User: The target is an SH3 domain-containing protein from Actinoplanes, possibly just one domain of it: MRARTGAALAAITLATGGLVATTASPAAASCSHAHSFLDGYIGFISGTDAALRVGPHHTGTACRIVDRAYYGDAAQYHCYTSGSTYNGWSTWTWVYVPSLNKSGWVNDALLYGRGAVEEC

The starting binder is a nanobody: QVQLVESGGGLVQAGGSLRLSCAASGSTSSIDIVGWYRQAPGKERELVAAILVSAGPTYYADSVKGRFTISRDNAKNTVYLQMNSLKPEDTAVYYCAAREYRSGFKYWGQGTQVTVSS

Modelled complex:
Amino acid sequence: MRARTGAALAAITLATGGLVATTASPAAASCSHAHSFLDGYIGFISGTDAALRVGPHHTGTACRIVDRAYYGDAAQYHCYTSGSTYNGWSTWTWVYVPSLNKSGWVNDALLYGRGAVEEC
Amino acid sequence: QVQLVESGGGLVQAGGSLRLSCAASGSTSSIDIVGWYRQAPGKERELVAAILVSAGPTYYADSVKGRFTISRDNAKNTVYLQMNSLKPEDTAVYYCAAREYRSGFKYWGQGTQVTVSS
Repeated sequence: MRARTGAALAAITLATGGLVATTASPAAASCSHAHSFLDGYIGFISGTDAALRVGPHHTGTACRIVDRAYYGDAAQYHCYTSGSTYNGWSTWTWVYVPSLNKSGWVNDALLYGRGAVEEC
Repeated sequence: QVQLVESGGGLVQAGGSLRLSCAASGSTSSIDIVGWYRQAPGKERELVAAILVSAGPTYYADSVKGRFTISRDNAKNTVYLQMNSLKPEDTAVYYCAAREYRSGFKYWGQGTQVTVSS
């Protein structure tokens, strides 16, 4: 009798259970997004003018601007998320700008190194 | 892939000066931002100064503005922190850190002790 023990990867059977019938609405852009201090590396504004916004969207539901930072201003990068696309970049970083003593979402196209590396 | 080595720390009297060096070796062409951090006993690590090595913008914490100057020597892949008018409150272990472009991976040095006596 030959017994062969094959290493079989156990397939994780994801039972996608019965879908609750949801009226799936298009995801609306939201100006309320969680953030946390995950990265913390200091970077710099690369755009001539960069809006700090209450949420990661500049179009669709354009999120209110809290303040503006300018080229060469230091910015502490905290974490990134997805949002509206600006200059080919759909990721936004929550930053603290010491010269303003304010925080907000900035599109990664406007940040040296393209913002934070840790997703919120 | 990148090693950072701090040097230039030591014991100095209040009002004195020190220059810290952060020498980078290895795959350094991908480093865009270098910062100096410090950690005093019982306190959290804090950013002191930073420089964008390719273009020159600098940052200073309010506690060190006008006393500390960050600079770079491109030929030596070295970033300096000139520390003037030192105070006992500047006593800490000073670390340099470098951020790799695009990936954001952070490299840290081992630290150099600065002690400012009254």

How does it sit?

Model: All structures and outcomes here are computed, with no experimental check. Numbering runs sequentially along each chain, not by an antibody scheme.

The binder's Leu47, Ala50, Leu52, Pro57 and Tyr59, mostly in CDR2, cover a hydrophobic patch around target Ile42 and Phe44. In CDR1, Ile33 makes a backbone hydrogen bond to target Tyr41. In CDR3, Arg99 and Lys106 form salt bridges with target Asp39.

User: Should Tyr59Met + Arg99Ile be considered a gain-of-binding mutant?

Model: No, it is predicted to lose binding heavily. Binder Tyr59 lay against target Ile42, Phe44, Ala74 and Pro98, while Arg99 paired with Asp39. With both ring and charge gone, no reliable pose emerges, and either swap could be responsible.

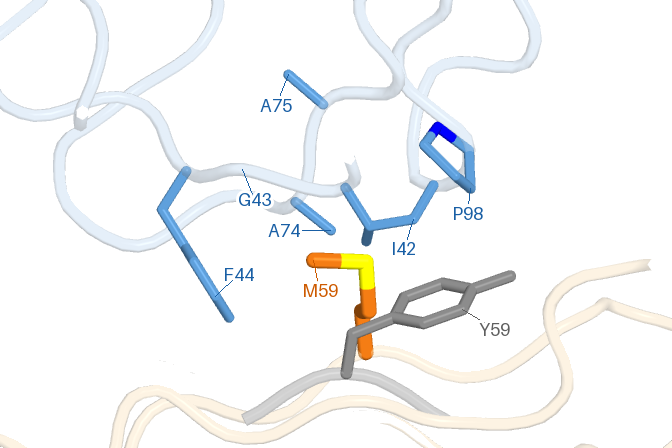
Tyr59Met near target Ile42, Phe44, Ala74 and Pro98, with the old side chain gray, the new one orange and target residues blue. In every panel, a dashed line is a polar contact in that particular model; the discussion ignores those that don't recur across predictions.

User: Does binding get worse or better with Arg99Gln + Arg102Gly?

Model: Most likely neither. The binder shifts, and Gln99 trades arginine's salt bridge for a hydrogen bond to the backbone of target Ile42. Position 102 only grazes the target either way. The salt bridge seems replaceable, but the starting sequence remains the working design.

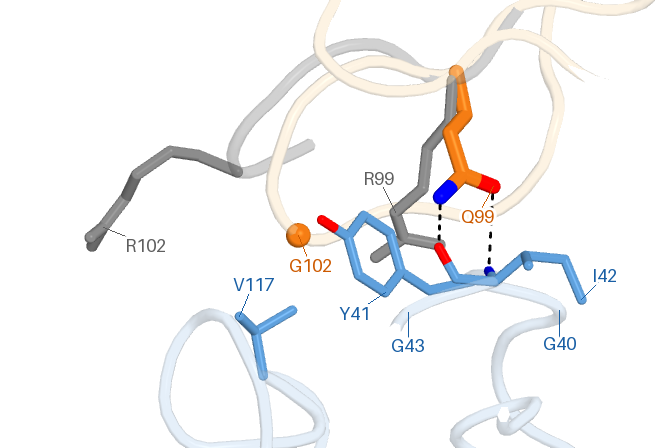
Arg99Gln + Arg102Gly near target Tyr41, Ile42 and Val117, with the old binder laid onto the new pose.

User: How would Pro57Glu change engagement with the target?

Model: It sharply weakens predicted engagement. Proline rested on target Phe44 and Gly72, whereas the mutant finds no dependable pose. A carboxylate probably pays too much to shed its water against this nonpolar surface.

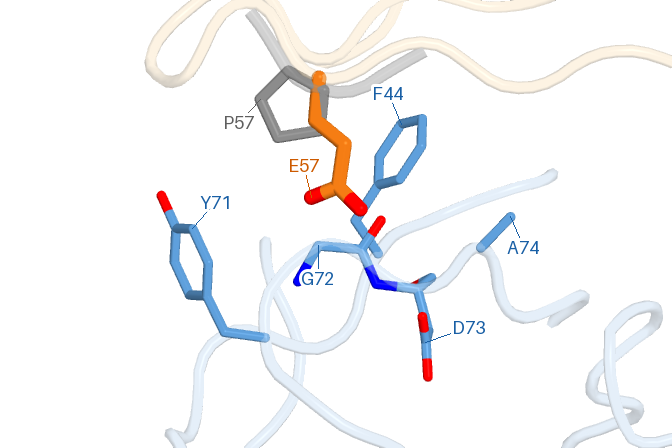
Pro57Glu laid onto the earlier pose, near target Phe44, Gly72 and Asp73.

User: What does Ala50Lys + Arg102Gln do to binding?

Model: It greatly weakens modelled binding, leaving no trustworthy pose. Binder Ala50 sat against target Ile42, while Arg102 only brushed Arg114. A long, charged lysine in alanine's place is the likelier culprit, though the swaps are not separated.

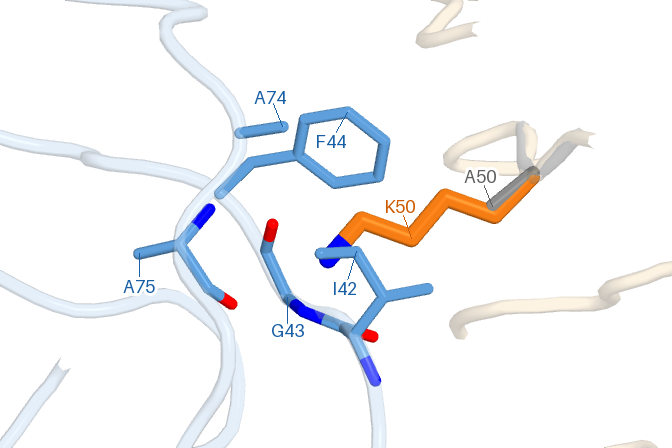
Ala50Lys laid onto the earlier pose, near target Ile42 and Phe44.

User: Does Leu52Tyr + Arg99Asn bind less or more avidly than the working design?

Model: Far less avidly, by prediction, and without a settled pose. Binder Leu52 fitted against target Phe44 and Tyr112. Tyrosine may be too bulky there, or asparagine too short to replace Arg99's contacts.

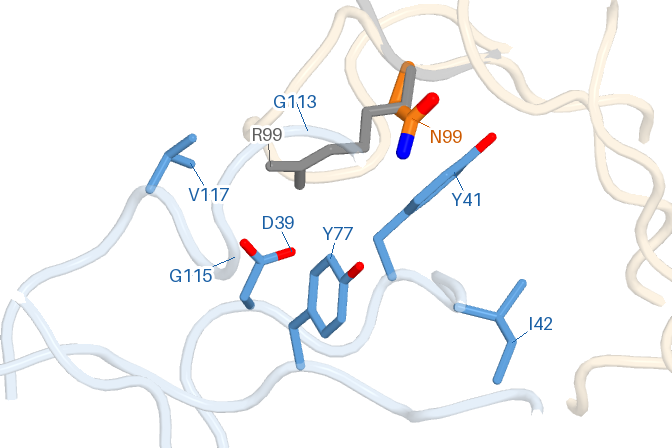
Arg99Asn laid onto the earlier pose, near target Asp39, Tyr41 and Gly113.

User: For binding, is Gly35Asp + Leu52Glu an upgrade or a downgrade?

Model: A predicted downgrade, again with no reliable pose. Binder Gly35 had no steady contact, but Leu52 lay against aromatic rings that plausibly suit glutamate poorly. Either new acid could contribute.

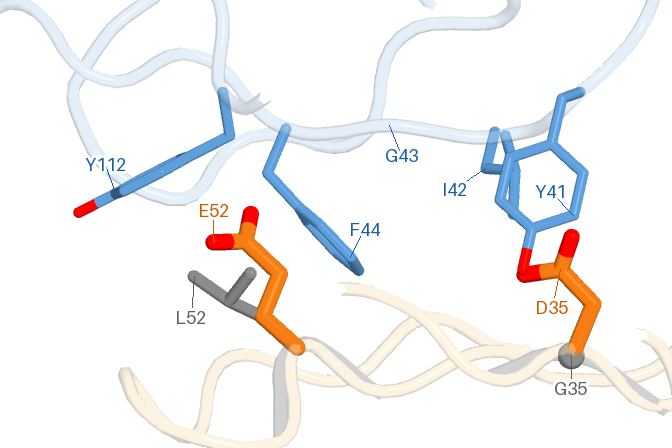
Gly35Asp + Leu52Glu laid onto the earlier pose, near target Ile42, Phe44 and Tyr112.

User: Should Pro57Leu be considered a gain-of-binding mutant?

Model: Yes, the predicted gain is large. Leucine keeps proline's contacts with target Phe44 and Gly72 and also reaches Tyr71 and Tyr112. Covering more aromatic surface apparently outweighs losses elsewhere, including binder Ile33's backbone hydrogen bond. This becomes the working design.

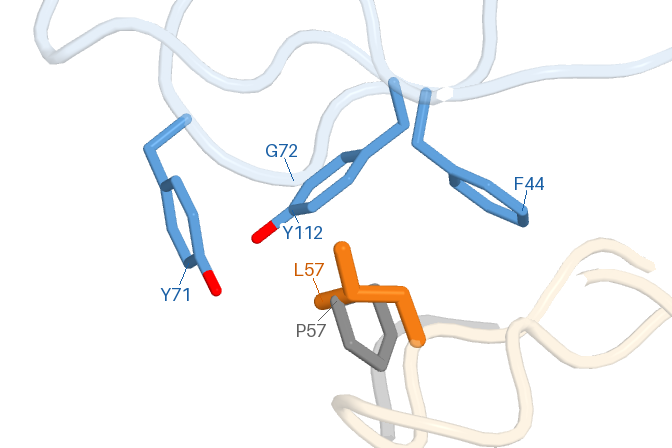
Pro57Leu with target Phe44, Tyr71, Gly72 and Tyr112.

User: Is binding worse or better with Asp32Thr + Gly104Leu?

Model: Worse, most likely. Binder position 32 stays marginal, Leu104 presses on target Val117 where glycine only skimmed it, and binder Lys106 loses contact with target Tyr41. These mixed changes do not clearly explain the decline.

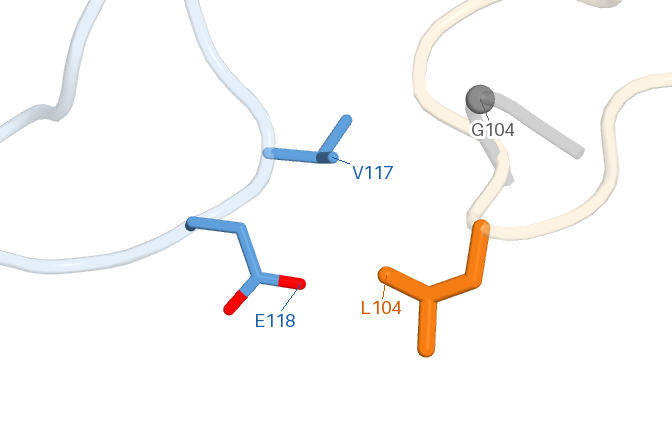
Gly104Leu with target Val117 and Glu118.

User: How would Ile33Val + Arg99Gln change engagement?

Model: It strengthens predicted engagement and becomes the working design. Arg99 had by now been reduced to leaning on target Tyr41. Gln99 keeps that contact and adds Ile42, hydrogen bonding to its backbone. Val33, like isoleucine, makes only light contact. As the pose shifts, binder Asp32 bonds to target Tyr41 and binder Arg102 to the backbone of target Gly113. Neither swap can take sole credit.

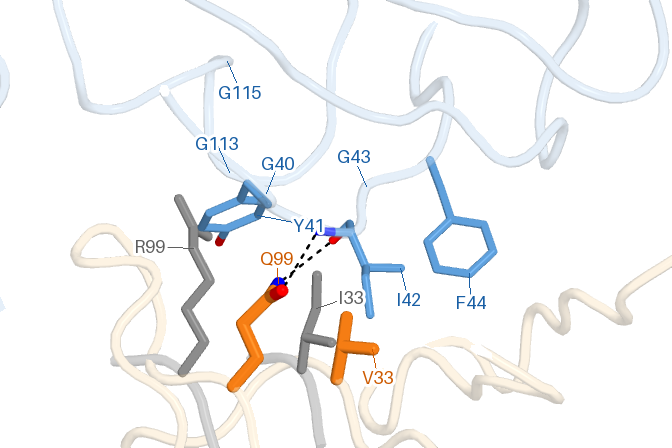
Ile33Val + Arg99Gln with target Tyr41, Ile42 and Phe44.

User: What does Val33Met + Leu52Tyr do to binding?

Model: It weakens predicted binding severely. Met33 leans on target Ile42, and Tyr52 gives up leucine's contact with Tyr112 while bonding to the Ile42 and Gly43 backbone. Binder Leu47 and Tyr59 lose their hold on target Ile42 and Pro98, respectively, suggesting that the added bulk unseats neighbouring side chains.

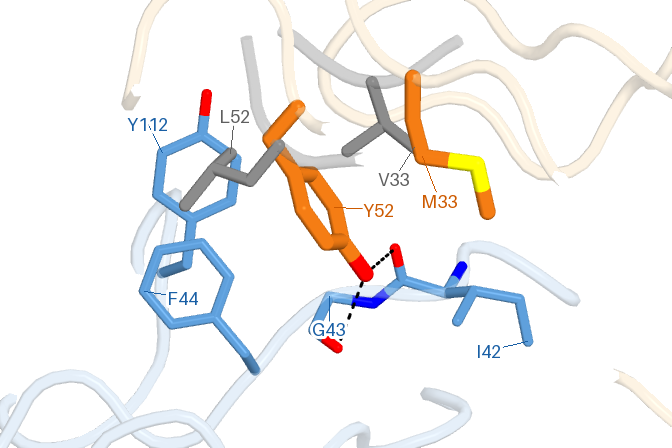
Val33Met + Leu52Tyr with target Ile42, Gly43, Phe44 and Tyr112.

User: Does Thr58Leu + Tyr59Phe bind less or more avidly than the working design?

Model: About equally avidly, as modelled, so neither swap is kept. Phe59 retains tyrosine's contacts with target Phe44, Ala74 and Pro98, which suggests the hydroxyl is dispensable. Position 58 remains peripheral.

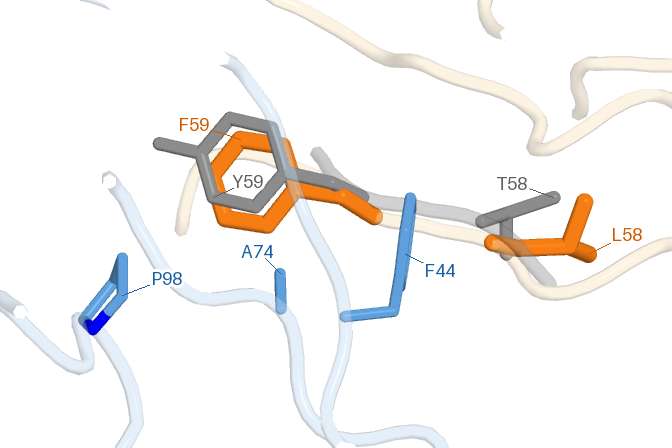
Thr58Leu + Tyr59Phe with target Phe44, Ala74 and Pro98.

User: Is Thr58Val an upgrade or a downgrade?

Model: Neither; the prediction is a sideways move, and threonine stays. Both side chains merely graze target Phe44, so exchanging a hydroxyl for a methyl probably has little to act on.

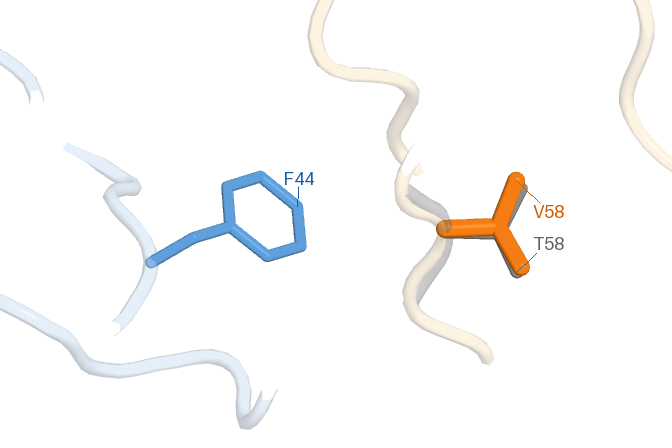
Thr58Val beside target Phe44.

User: Should Ala55Pro be considered a gain-of-binding mutant?

Model: No, the predicted effect is neutral. Proline settles against target Tyr112, which alanine only brushed, but the closer contact brings no clear benefit. Alanine stays.

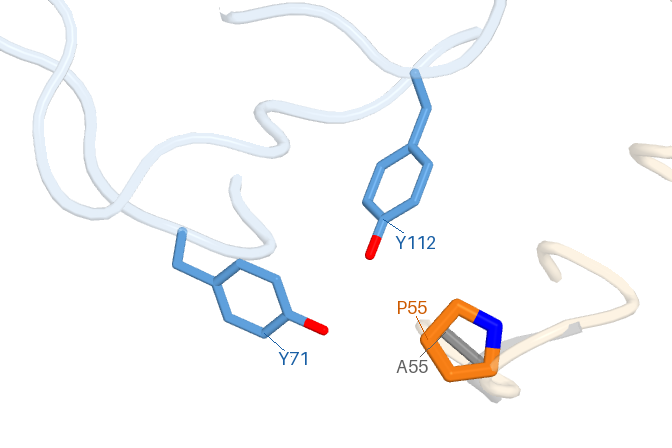
Ala55Pro with target Tyr71 and Tyr112.

User: Does binding get worse or better with Val33Leu?

Model: Much worse, most likely. Leucine presses on target Ile42 and Phe44, which valine touched lightly, so lost contact is not the explanation. The site may prefer a side chain that branches close to the backbone, as valine and isoleucine do.

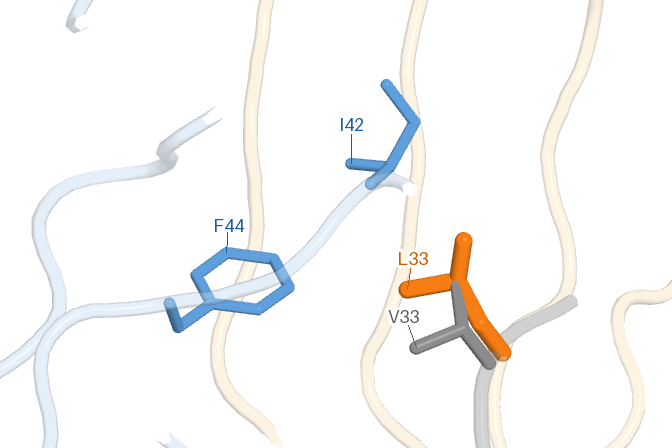
Val33Leu with target Ile42 and Phe44.

User: How would Val33Asn change engagement?

Model: It greatly weakens modelled engagement. Asparagine hydrogen bonds to the backbone of target Ile42, but binder Gln99 no longer nestles against that residue. The new bond seems poor compensation for losing valine's shape and nonpolar character.

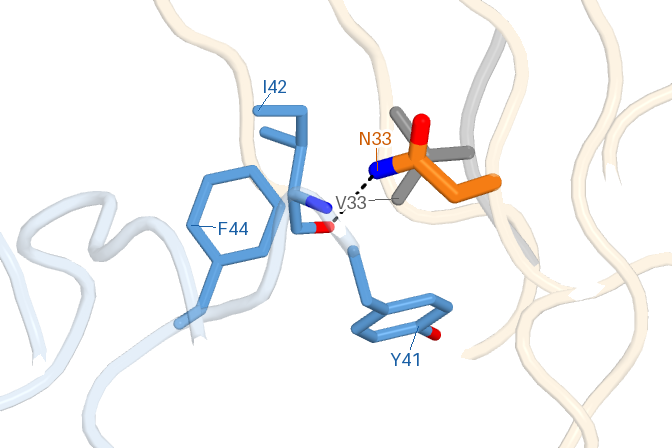
Val33Asn with target Tyr41, Ile42 and Phe44.

User: What does Asp32Glu + Gly104His do to binding?

Model: It strengthens predicted binding, and both swaps are kept. Glu32, one carbon longer, retains the hydrogen bond to target Tyr41 and also reaches the Gly113 backbone. Where glycine offered almost nothing, His104 lies against target Val117 and Glu118 and hydrogen bonds to the latter. Either or both may drive the gain.

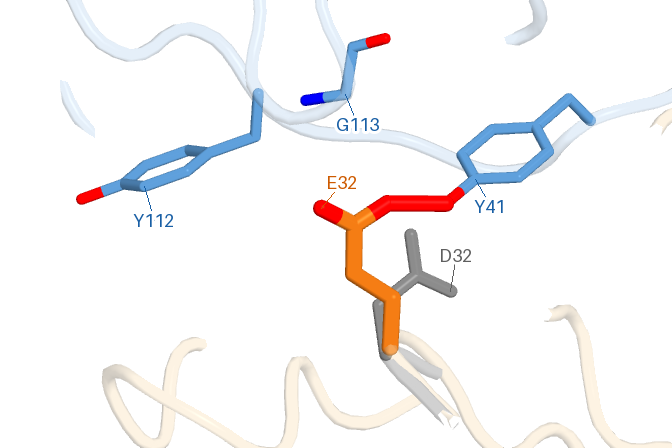
Asp32Glu with target Tyr41, Tyr112 and Gly113.

User: Which design comes out best overall?

Model: The one carrying Asp32Glu + Ile33Val + Pro57Leu + Arg99Gln + Gly104His. It is predicted to bind far better than the start, with a confidently modelled interface: QVQLVESGGGLVQAGGSLRLSCAASGSTSSIEVVGWYRQAPGKERELVAAILVSAGLTYYADSVKGRFTISRDNAKNTVYLQMNSLKPEDTAVYYCAAQEYRSHFKYWGQGTQVTVSS

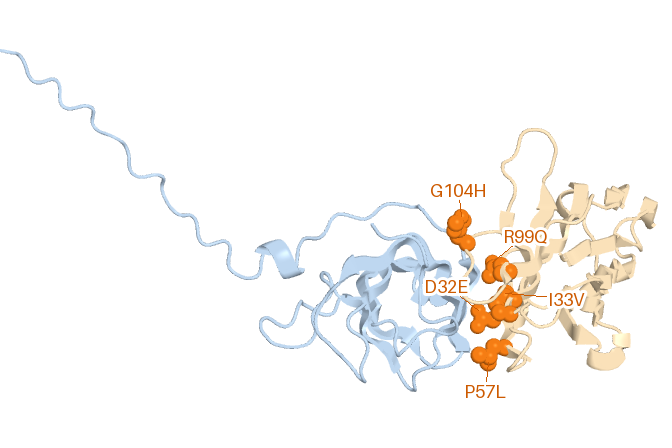
The final complex, target pale blue and binder pale orange, with side chains that differ from the start as orange spheres.

User: What does this target want from a binder?

Model: The predictions favor a hydrophobic core over target Ile42, Phe44 and Tyr112. On the binder, that means leucines at 47, 52 and 57, an aromatic ring at 59 and a compact valine at 33. Leu57 is the clearest single gain, while 55 and 58 tolerate the swaps tried.

Beside that core, they favor hydrogen bonding: binder Gln99 to the target's Ile42 backbone, Glu32 to Tyr41 and Gly113, Arg102 to the backbone from Gly113 to Gly115, and His104 to Glu118. The starting salt bridges to target Asp39 appear unnecessary.

They disfavor glutamate at binder position 57 and leucine or asparagine at 33. On the weaker evidence of paired swaps, also avoid charge at 50 or 52, tyrosine at 52 and methionine at 33.